The surface this binder covers on its target, a CheW-like domain-containing protein, is made mostly of beta strands, with a short helical turn and a few loops beside them. Hydrophobic side chains lie there among charged ones, and one strand offers an edge of backbone for hydrogen bonding. Every effect on binding described here comes from a computed assessment of a modelled structure, and neither structures nor outcomes have been measured.

The target sequence: MQAEVKSNDQEVKHAQFSEFVSFTVAGQAFCLKITQIREIRRWSPVTILPHAPSDVLGVMNLRGAVIPIYDLSARFGLETTEASERNVVIVVSSAGKPVGLLAESVSEIISINPEEIQETPPVDSRNTKEYIQGIISHDETMVRIINLDAVISVPEQVL

The starting binder, a minibinder of 85 residues: GRALRQLAKKAREIKRRFGNTALDEIEIEEFDPDDPEIVIRFRLRGEEAVLRLVPPADDDEDDFAAEQHLAFLRRLERKLRRAAQ

Predicted complex (target, then binder):
């Protein structure tokens, strides 16, 4: 039997796309790999943590797990978010740690071709450089790809 | 509530049209009377994902969160339609 792998190679000939969920923070578009997201839920008031860093809103109890909630805008060095029930919390997992990320809204699932990813331009916001692994253009909008491990790899002494 | 029914209806429509081609299943997996959710399980390009969309807890008259989630599902439907061709 002549099992030609050519047809399979042709089906994967172009770059393997990865699926991301896009969302907005401080009016700007960002995205995360869909496999990193556990849930997207509406904002609920958090339990405030005394002396927490300014980009930590507090903790939320999700089905028995106490999960820290970060103000993603503040983490990026942008304006601090005034959270409301119109906002969403994107619950993610990185290295087995569940955390919540406050965002303005969720937008869509986009397919990203690694060859289309561009370097982050030298933008004045220095804090976002270490949290952004690249950018893409989607429907004429610049979407920033978050380096989730960098965003939530907070030293253990902080948490 | 009405917002949960609208979201569930759209999710079922997507599953009916795309269930065995792009989505493994679309279902309301866990219903919490205080915080109901719609669980979407799907496989895209060999990557398996689970998204939990928690609809608004308010009454039928505040559609903002429901509208955001419906817009997300409509965009997902369009994406799946293109992928199915």
């Amino acid at each position: 039997m002549q099992a030609e792998v050519k047809s399979n190679d042709q089906e994967v000939k172009h770059a393997q796309f990865s699926e991301f969920v896009s969302f907005t923070v401080a009016g700007q578009a960002f995205c995360l790999k869909i496999t990193q997201i556990r849930e997207i839920r509406r904002w609920s008031p958090v339990t405030i943590l005394p002396h927490a860093p300014s980009d930590v809103l507090g903790v939320m109890n999700l089905r028995g797990a106490v999960i820290p909630i970060y103000d993603l805008s503040a983490r990026f060095g942008l304006e601090t978010t005034e959270a409301s029930e119109r906002n969403v919390v994107i619950v993610v997992s990185s290295a087995g740690k569940p955390v919540g990320l406050l965002a303005e809204s969720v937008s869509e699932i986009i397919s990203i071709n690694p060859e289309e990813i561009q370097e982050t331009p030298p933008v004045d916001s220095r804090n976002t450089k270490e949290y952004i692994q690249g950018i893409i253009s989607h429907d004429e909008t610049m979407v920033r790809i978050i380096n989730l491990d960098a965003v939530i790899s907070v030293p253990e002494q902080v948490l | 509530g009405r917002a949960l029914r609208q979201l569930a209806k759209k999710a079922r429509e997507i599953k009916r049209r795309f269930g065995n081609t792009a989505l493994d299943e679309i279902e309301i997996e866990e219903f919490d009377p205080d915080d109901p959710e719609i669980v979407i399980r799907f496989r895209l390009r060999g990557e398996e994902a689970v998204l939990r969309l928690v609809p608004p807890a308010d009454d039928d008259e505040d559609d903002f969160a429901a509208e955001q989630h419906l817009a997300f599902l409509r965009r997902l439907e369009r994406k799946l339609r293109r992928a199915a061709q």

At the start, the binder's third strand pairs with the target's backbone at I40. Its second helix lies along target residues V106 to I109, while its second strand and the following loop reach target F17, E19 and I34. Each variant is made from, and compared with, the working design, meaning the best one so far. All swaps are in the binder.

What happens with V54E+K79L? Binder V54, in the third strand, makes a backbone hydrogen bond with target I40 and rests against R41. Binder K79, in the second helix, forms a salt bridge with target E19, hydrogen-bonds to S111 and touches I109. The variant is far less likely to bind, by the model, and is set aside. No reliable complex emerges. Leucine cannot make lysine's polar contacts, and glutamate suits a strand less well than valine, so either swap could be responsible.

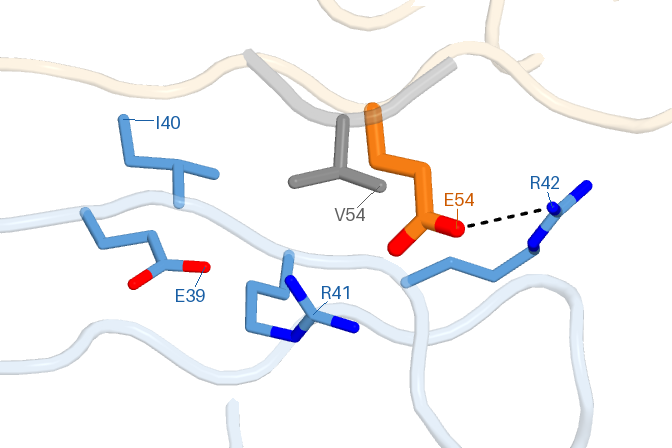
V54E beside target E39, I40, R41 and R42, with the old side chain gray, the new one orange and target residues blue, as in all the close-ups. These views use one predicted model apiece and draw its polar contacts as dashes; the text follows the consensus of the predictions, so the two can differ.

How does D35N+F72P fare? Binder D35 sits in a loop with no steady hold on the target, whereas F72, in the second helix, lies across target V106, S107, E108 and I109. Computed binding goes down sharply, and the model cannot place the binder with confidence. Proline is the likelier culprit, since it removes a broad ring and disrupts helical hydrogen bonding, though this pair does not isolate it.

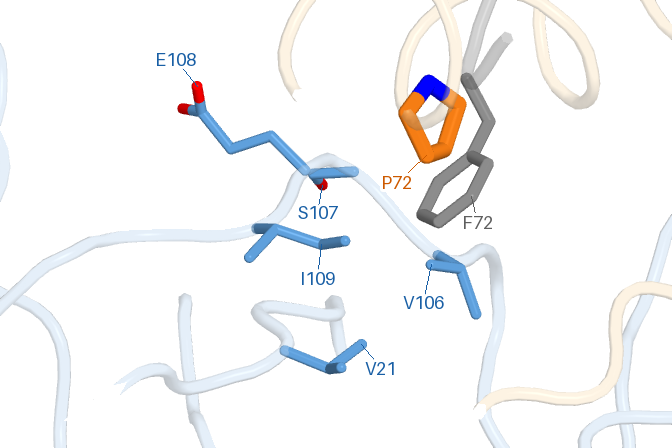
F72P near target V21 and V106 to I109.

What about H69L+A83L, both in the second helix? Binder H69 only grazes target V106, and A83 has no regular contact. Predicted binding is improved, and this becomes the working design. L69 brushes target I40 and V106, while L83 stays clear of the target. Elsewhere, binder L51 gains contact with target I40, and binder Q68 hydrogen-bonds to the backbone of target R86 and V106. Leucine may seat the helix better against this hydrophobic patch, but neither swap can be credited alone.

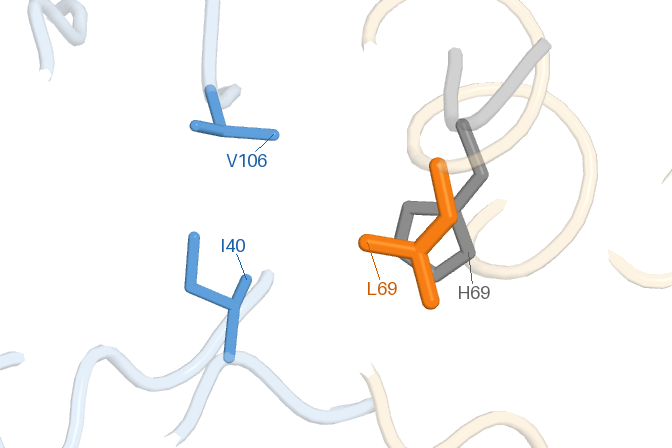
H69L beside target I40 and V106.

What does L44F do in the second strand? Binder L44 leans on target E19. Predicted binding is essentially unchanged, and leucine stays. The phenylalanine hardly reaches E19, and binder R75 stops leaning on target S107. A larger ring seems to find nothing extra to bury beside this charged residue.

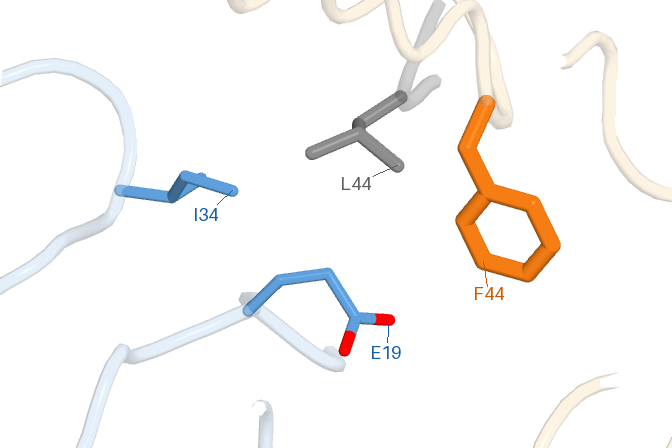
L44F near target E19 and I34.

How does the design respond to A49S+F72M+R75Y? Binder A49, in the third strand, nestles against target I34 and T35. Binder F72 covers target V21 and V106 to I109, and R75, a helical turn away, hydrogen-bonds to the backbone of target S107 and rests on S107 and E108. The combination is computed to be strongly unfavorable, with no dependable binding arrangement. A polar group beside I34, the loss of the rigid ring at 72 and the loss of arginine could each contribute.

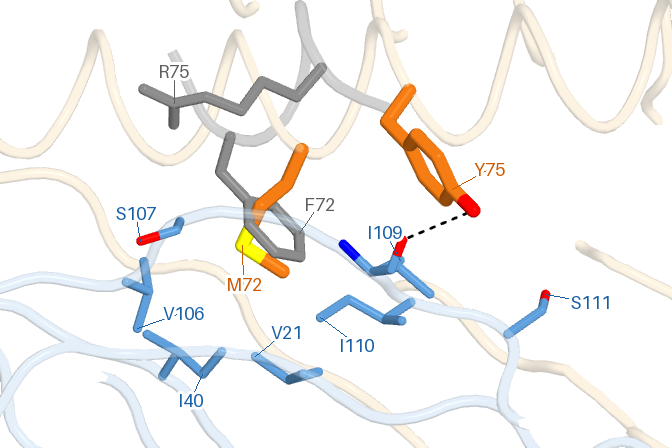
F72M and R75Y near target V21, I40, V106, S107 and I109 to S111.

What follows from reversing a charge with R52E? Binder R52, in the third strand, makes backbone hydrogen bonds with target R38 and I40 and lies against E39. The swap is predicted to diminish binding and is dropped. E52 gains a salt bridge with target R63 and keeps the bond to I40, but it puts negative charge next to E39. The bond to R38 disappears, as does binder L53's contact with target I40. Repulsion and looser strand pairing probably outweigh the new salt bridge.

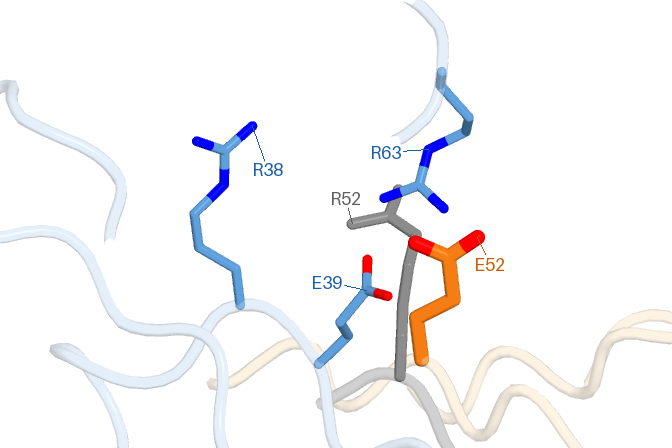
R52E among target R38, E39 and R63.

And R52K+L53A, in the same strand? Binder R52 pairs with the target's backbone and touches its E39, while binder L53 presses on target I40. Predicted binding is greatly reduced, and no trustworthy complex forms. Because lysine preserves the charge, suspicion falls more on alanine, which would leave I40 less covered, but the swaps are not tested separately.

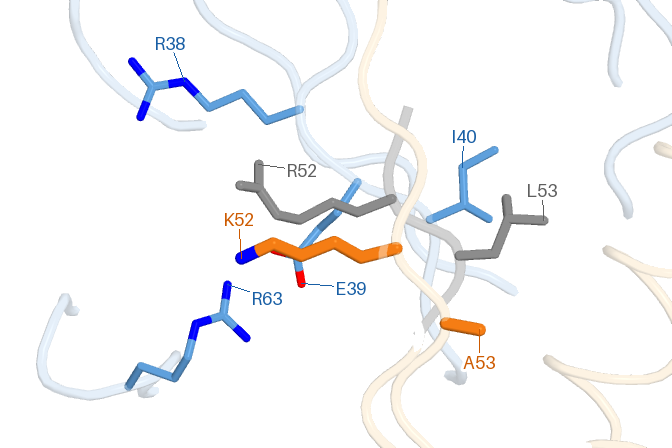
R52K and L53A near target R38, E39, I40 and R63.

Does D63E make a difference? Binder D63 is a loop residue with no consistent target contact in the working design. Computed binding stays about level, so aspartate remains. The glutamate finds no steady partner either, and slightly more reach with the same charge appears to matter little.

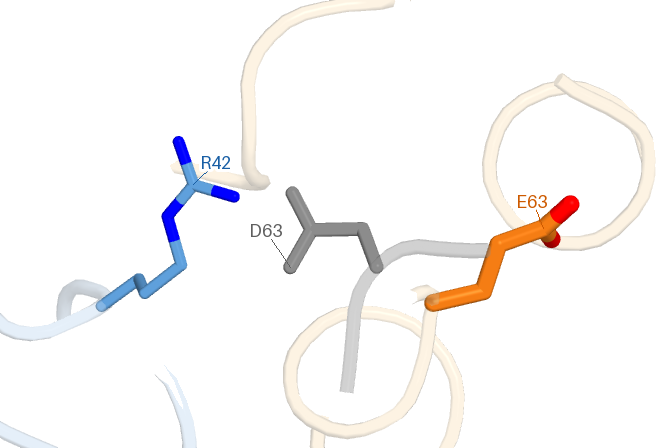
D63E near target R42.

What comes of V54A+F64Y+Q68L? Binder V54 touches target E39 and R41 and bonds to the backbone of I40. In the second helix, F64 rests on target R86, and Q68 touches target S105 while hydrogen-bonding to the backbone of R86, E104 and V106. This variant is less likely to bind, by the model, and is not kept. Y64 still meets R86, but A54 retains only R41 and L68 only S105. Binder L51 also loses target I37, and binder E37 comes near the like-charged target E39. Leucine cannot replace glutamine's hydrogen bonds, so their loss and the weaker strand pairing are plausible causes.

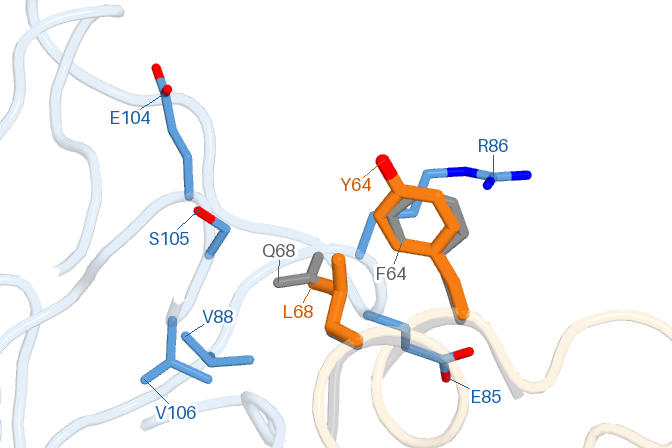
Q68L and F64Y near target E85, R86, V88 and E104 to V106.

What is the effect of A65V? Binder A65, in the second helix, touches target R42. The swap is predicted to boost binding and enters the working design. Valine keeps R42 and also reaches target R86 and V88, while binder D58 gains a salt bridge with target R42. The branched side chain probably fills space that alanine leaves open, between V88 and the hydrocarbon stems of the arginines.

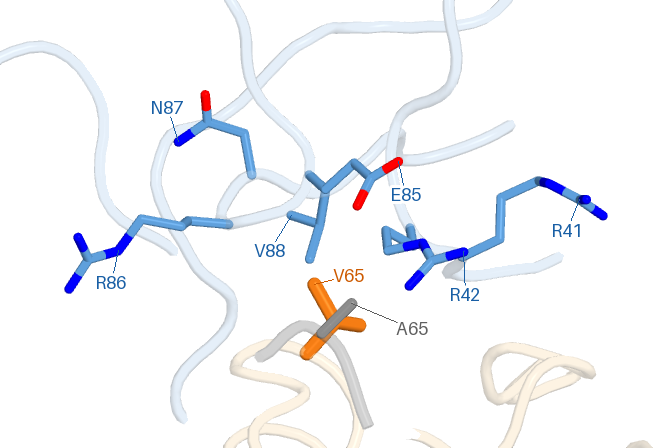
A65V near target R41, R42 and E85 to V88.

Where does E48R+L69A+R75Q lead? Binder E48, in the third strand, skims target T35, and L69 lightly touches target I40 and V106. Binder R75 bonds to the backbone of target S107 and lies on E108. Computed binding goes down steeply, leaving no convincing placement of the binder. Less hydrophobic bulk at 69 or a shorter, uncharged residue at 75 might loosen the helix, but this variant cannot apportion the loss.

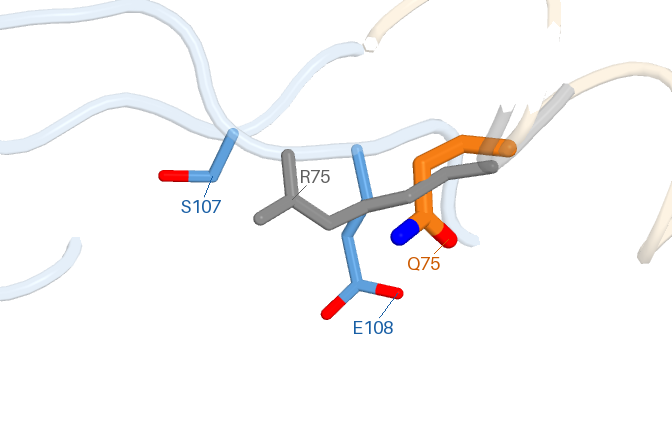
R75Q beside target S107 and E108.

How about P56Q, in the loop after the third strand? Binder P56 sits against target R42. Predicted binding is practically unchanged, and proline is retained. Glutamine just brushes target R41. Binder V54 gains a backbone hydrogen bond with target R42 but loses touch with E39; binder D63 loses a salt bridge it has by now formed with target R42, and V65 loses target R86. The gain and losses may roughly cancel.

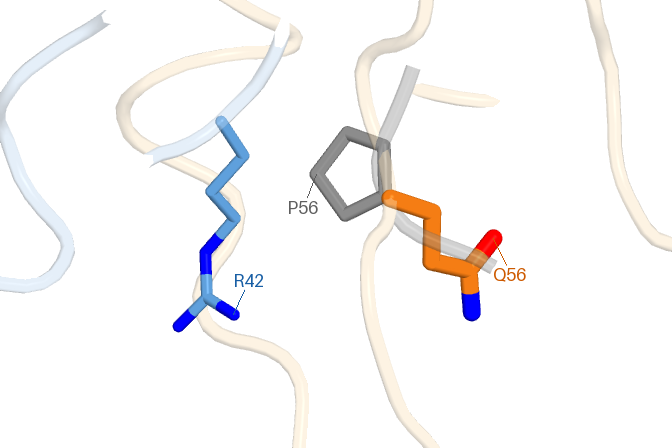
P56Q beside target R42.

What does E48R do alone? Binder E48 makes only glancing contact with target T35. The swap is computed to be about neutral and is not adopted. Arginine grazes T35 in the same way, suggesting that charge matters little here. The loss seen with E48R+L69A+R75Q therefore more likely comes from one or both helix swaps.

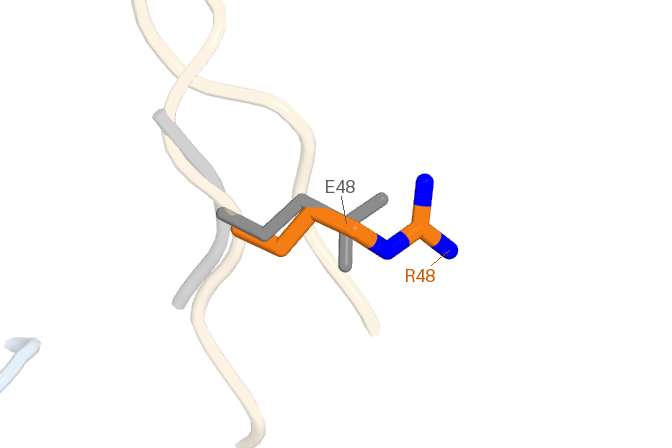
E48R, with no target residue close enough to be drawn.

What happens under K9A+R45H? Binder K9, in the first helix, has no lasting target contact, and R45, in the loop after the second strand, scarcely touches target F17. The variant is about as likely to bind as the working design, by the model, and is left behind. A9 remains off the interface, while H45 settles against F17. That closer contact brings no net predicted gain in this pairing.

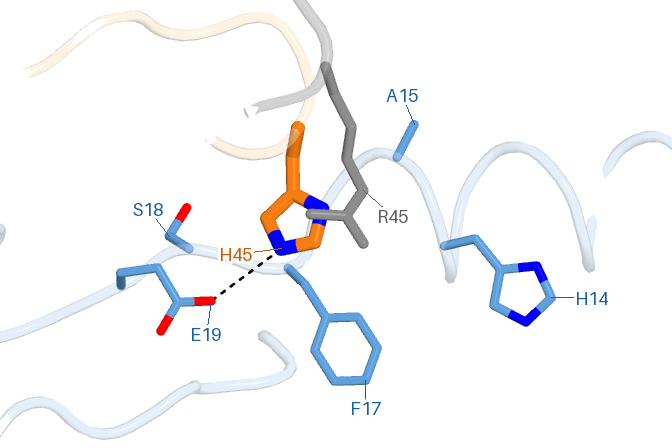
R45H near target H14, A15, F17, S18 and E19.

How does F72T fare? Binder F72 spans target V21 and the stretch from V106 to I109. Predicted binding is heavily reduced, so phenylalanine stays. Threonine hydrogen-bonds to the backbone of target S107 but gives up all of the ring's packing. Binder L76 now meets target I109, while A49 loses target T35 and L51 loses target I37. This lone swap suggests that a small polar residue cannot substitute for broad hydrophobic coverage.

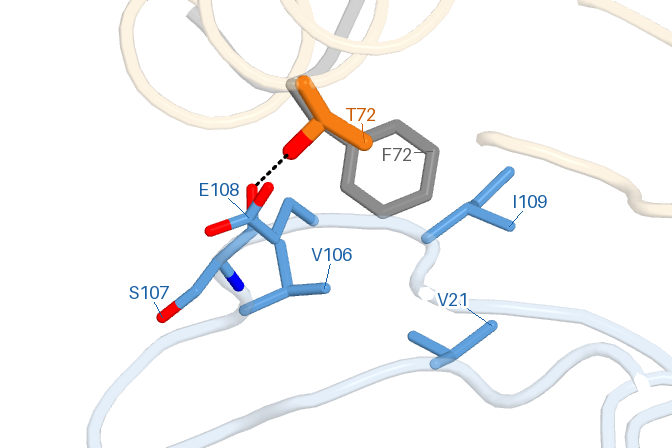
F72T near target V21 and V106 to I109.

What results from L53W+F72Y+R75V? Binder L53 rests on target I40, F72 covers the patch around target V21, V106 and I109, and R75 engages target S107 and E108. Together the swaps are computed to be highly unfavorable, and the model finds no confident fit. Tryptophan may crowd I40, tyrosine may bury an unpartnered hydroxyl, and valine is a poor helix former. Their separate effects are unknown.

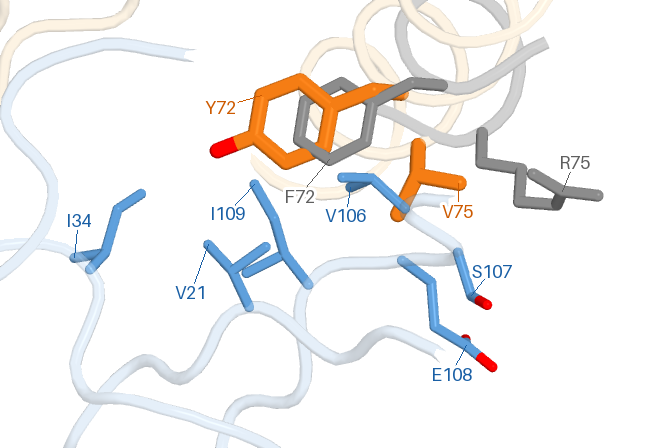
F72Y and R75V near target V21, I34 and V106 to I109.

What about V65Y+R75H? Binder V65 contacts target R42, R86 and V88, while R75 bonds to the backbone of target S107 and leans on E108. Computed binding holds roughly steady, and the working design stands. Y65 touches target R41, R42 and V88 and hydrogen-bonds to the backbone of I40. H75 keeps E108 without the S107 bond, and binder P56 and D58 lose their hold on target R42. Tyrosine's contacts may offset these losses; in this setting, at least, arginine at 75 is replaceable.

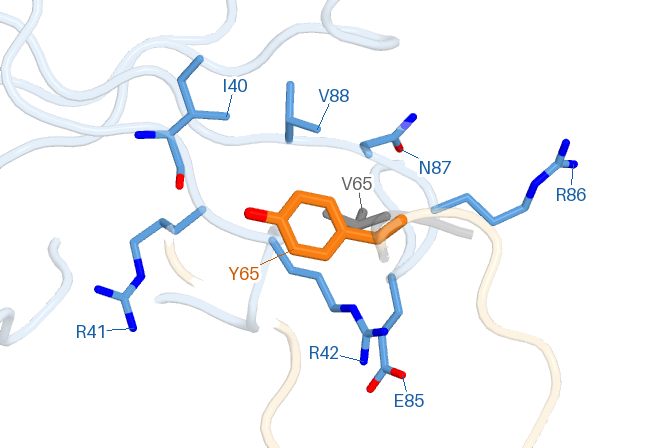
V65Y near target I40 to R42 and E85 to V88.

And what does F31P+R45H+F64Y do? Binder F31 lies in a loop without steady target contact, R45 just reaches target F17, and F64 rests on target R86. Computed binding goes up, and all three swaps are carried forward. H45 lies against target A15 and F17 and hydrogen-bonds to the backbone of both, and binder F42 gains contact with target E19. Y64 keeps R86, and P31 makes no steady contact. The histidine's bonds may help, as might a loop stiffened by proline, but R45H gave no gain alongside K9A, so the credit belongs to the combination.

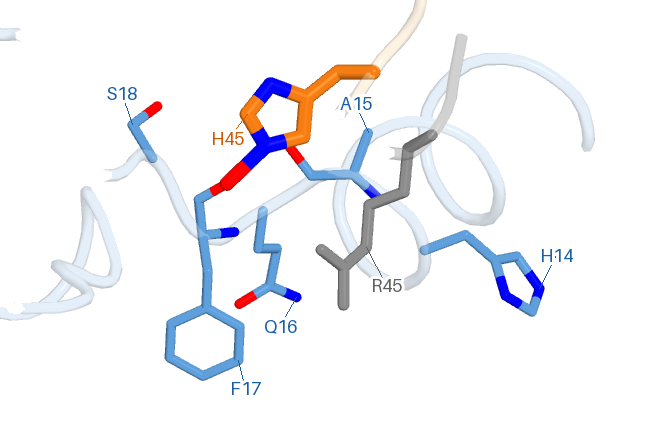
R45H near target H14, A15, Q16, F17 and S18.

The best design overall carries F31P+R45H+F64Y+A65V+H69L+A83L. It has a confidently modelled interface and, by the model, is far more likely to bind than the starting design.

Its sequence: GRALRQLAKKAREIKRRFGNTALDEIEIEEPDPDDPEIVIRFRLHGEEAVLRLVPPADDDEDDYVAEQLLAFLRRLERKLRRLAQ

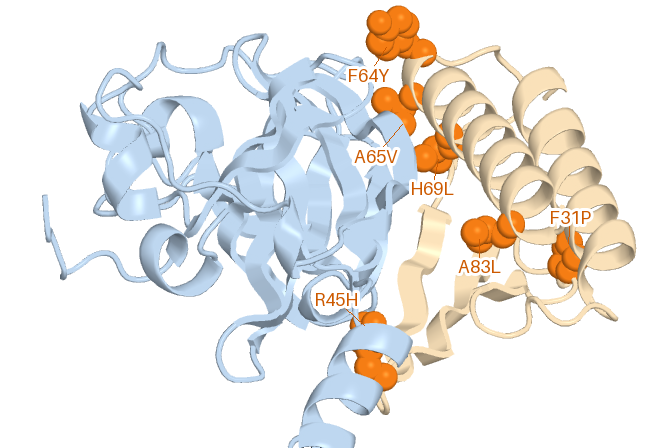
The whole final complex, with the target pale blue, the binder pale orange and side chains that differ from the start as orange spheres.

What, then, does this target want from a binder? The predictions favor a strand that pairs with the target's backbone at R38 and I40 through binder positions 52 and 54, with hydrophobic residues such as F42, A49, L51 and L53 covering target I34, I37 and I40. Binder position 52 does better with arginine than with glutamate, which sits beside target E39.

On the helix, the predictions favor phenylalanine at binder position 72, over target V21, V106 and I109, and valine rather than alanine at 65, by target R42, R86 and V88. These preferences rest on single swaps. Support is less direct for leucine at 69, for glutamine at 68 bonding to the target's backbone, and for lysine at 79 facing target E19. Around the rim, the best design places binder D58 and D63 by target R42, binder E37 by target R63, and binder H45 along target A15 and F17.

The modelled losses argue against a small polar residue at binder position 72 or an acid at 52 and, more tentatively, against proline within the helix, trimming 53, 54 or 69 to alanine, or removing the polar groups at 68 and 79. The swaps tried singly at 44, 48, 56 and 63 leave predicted binding much as it is.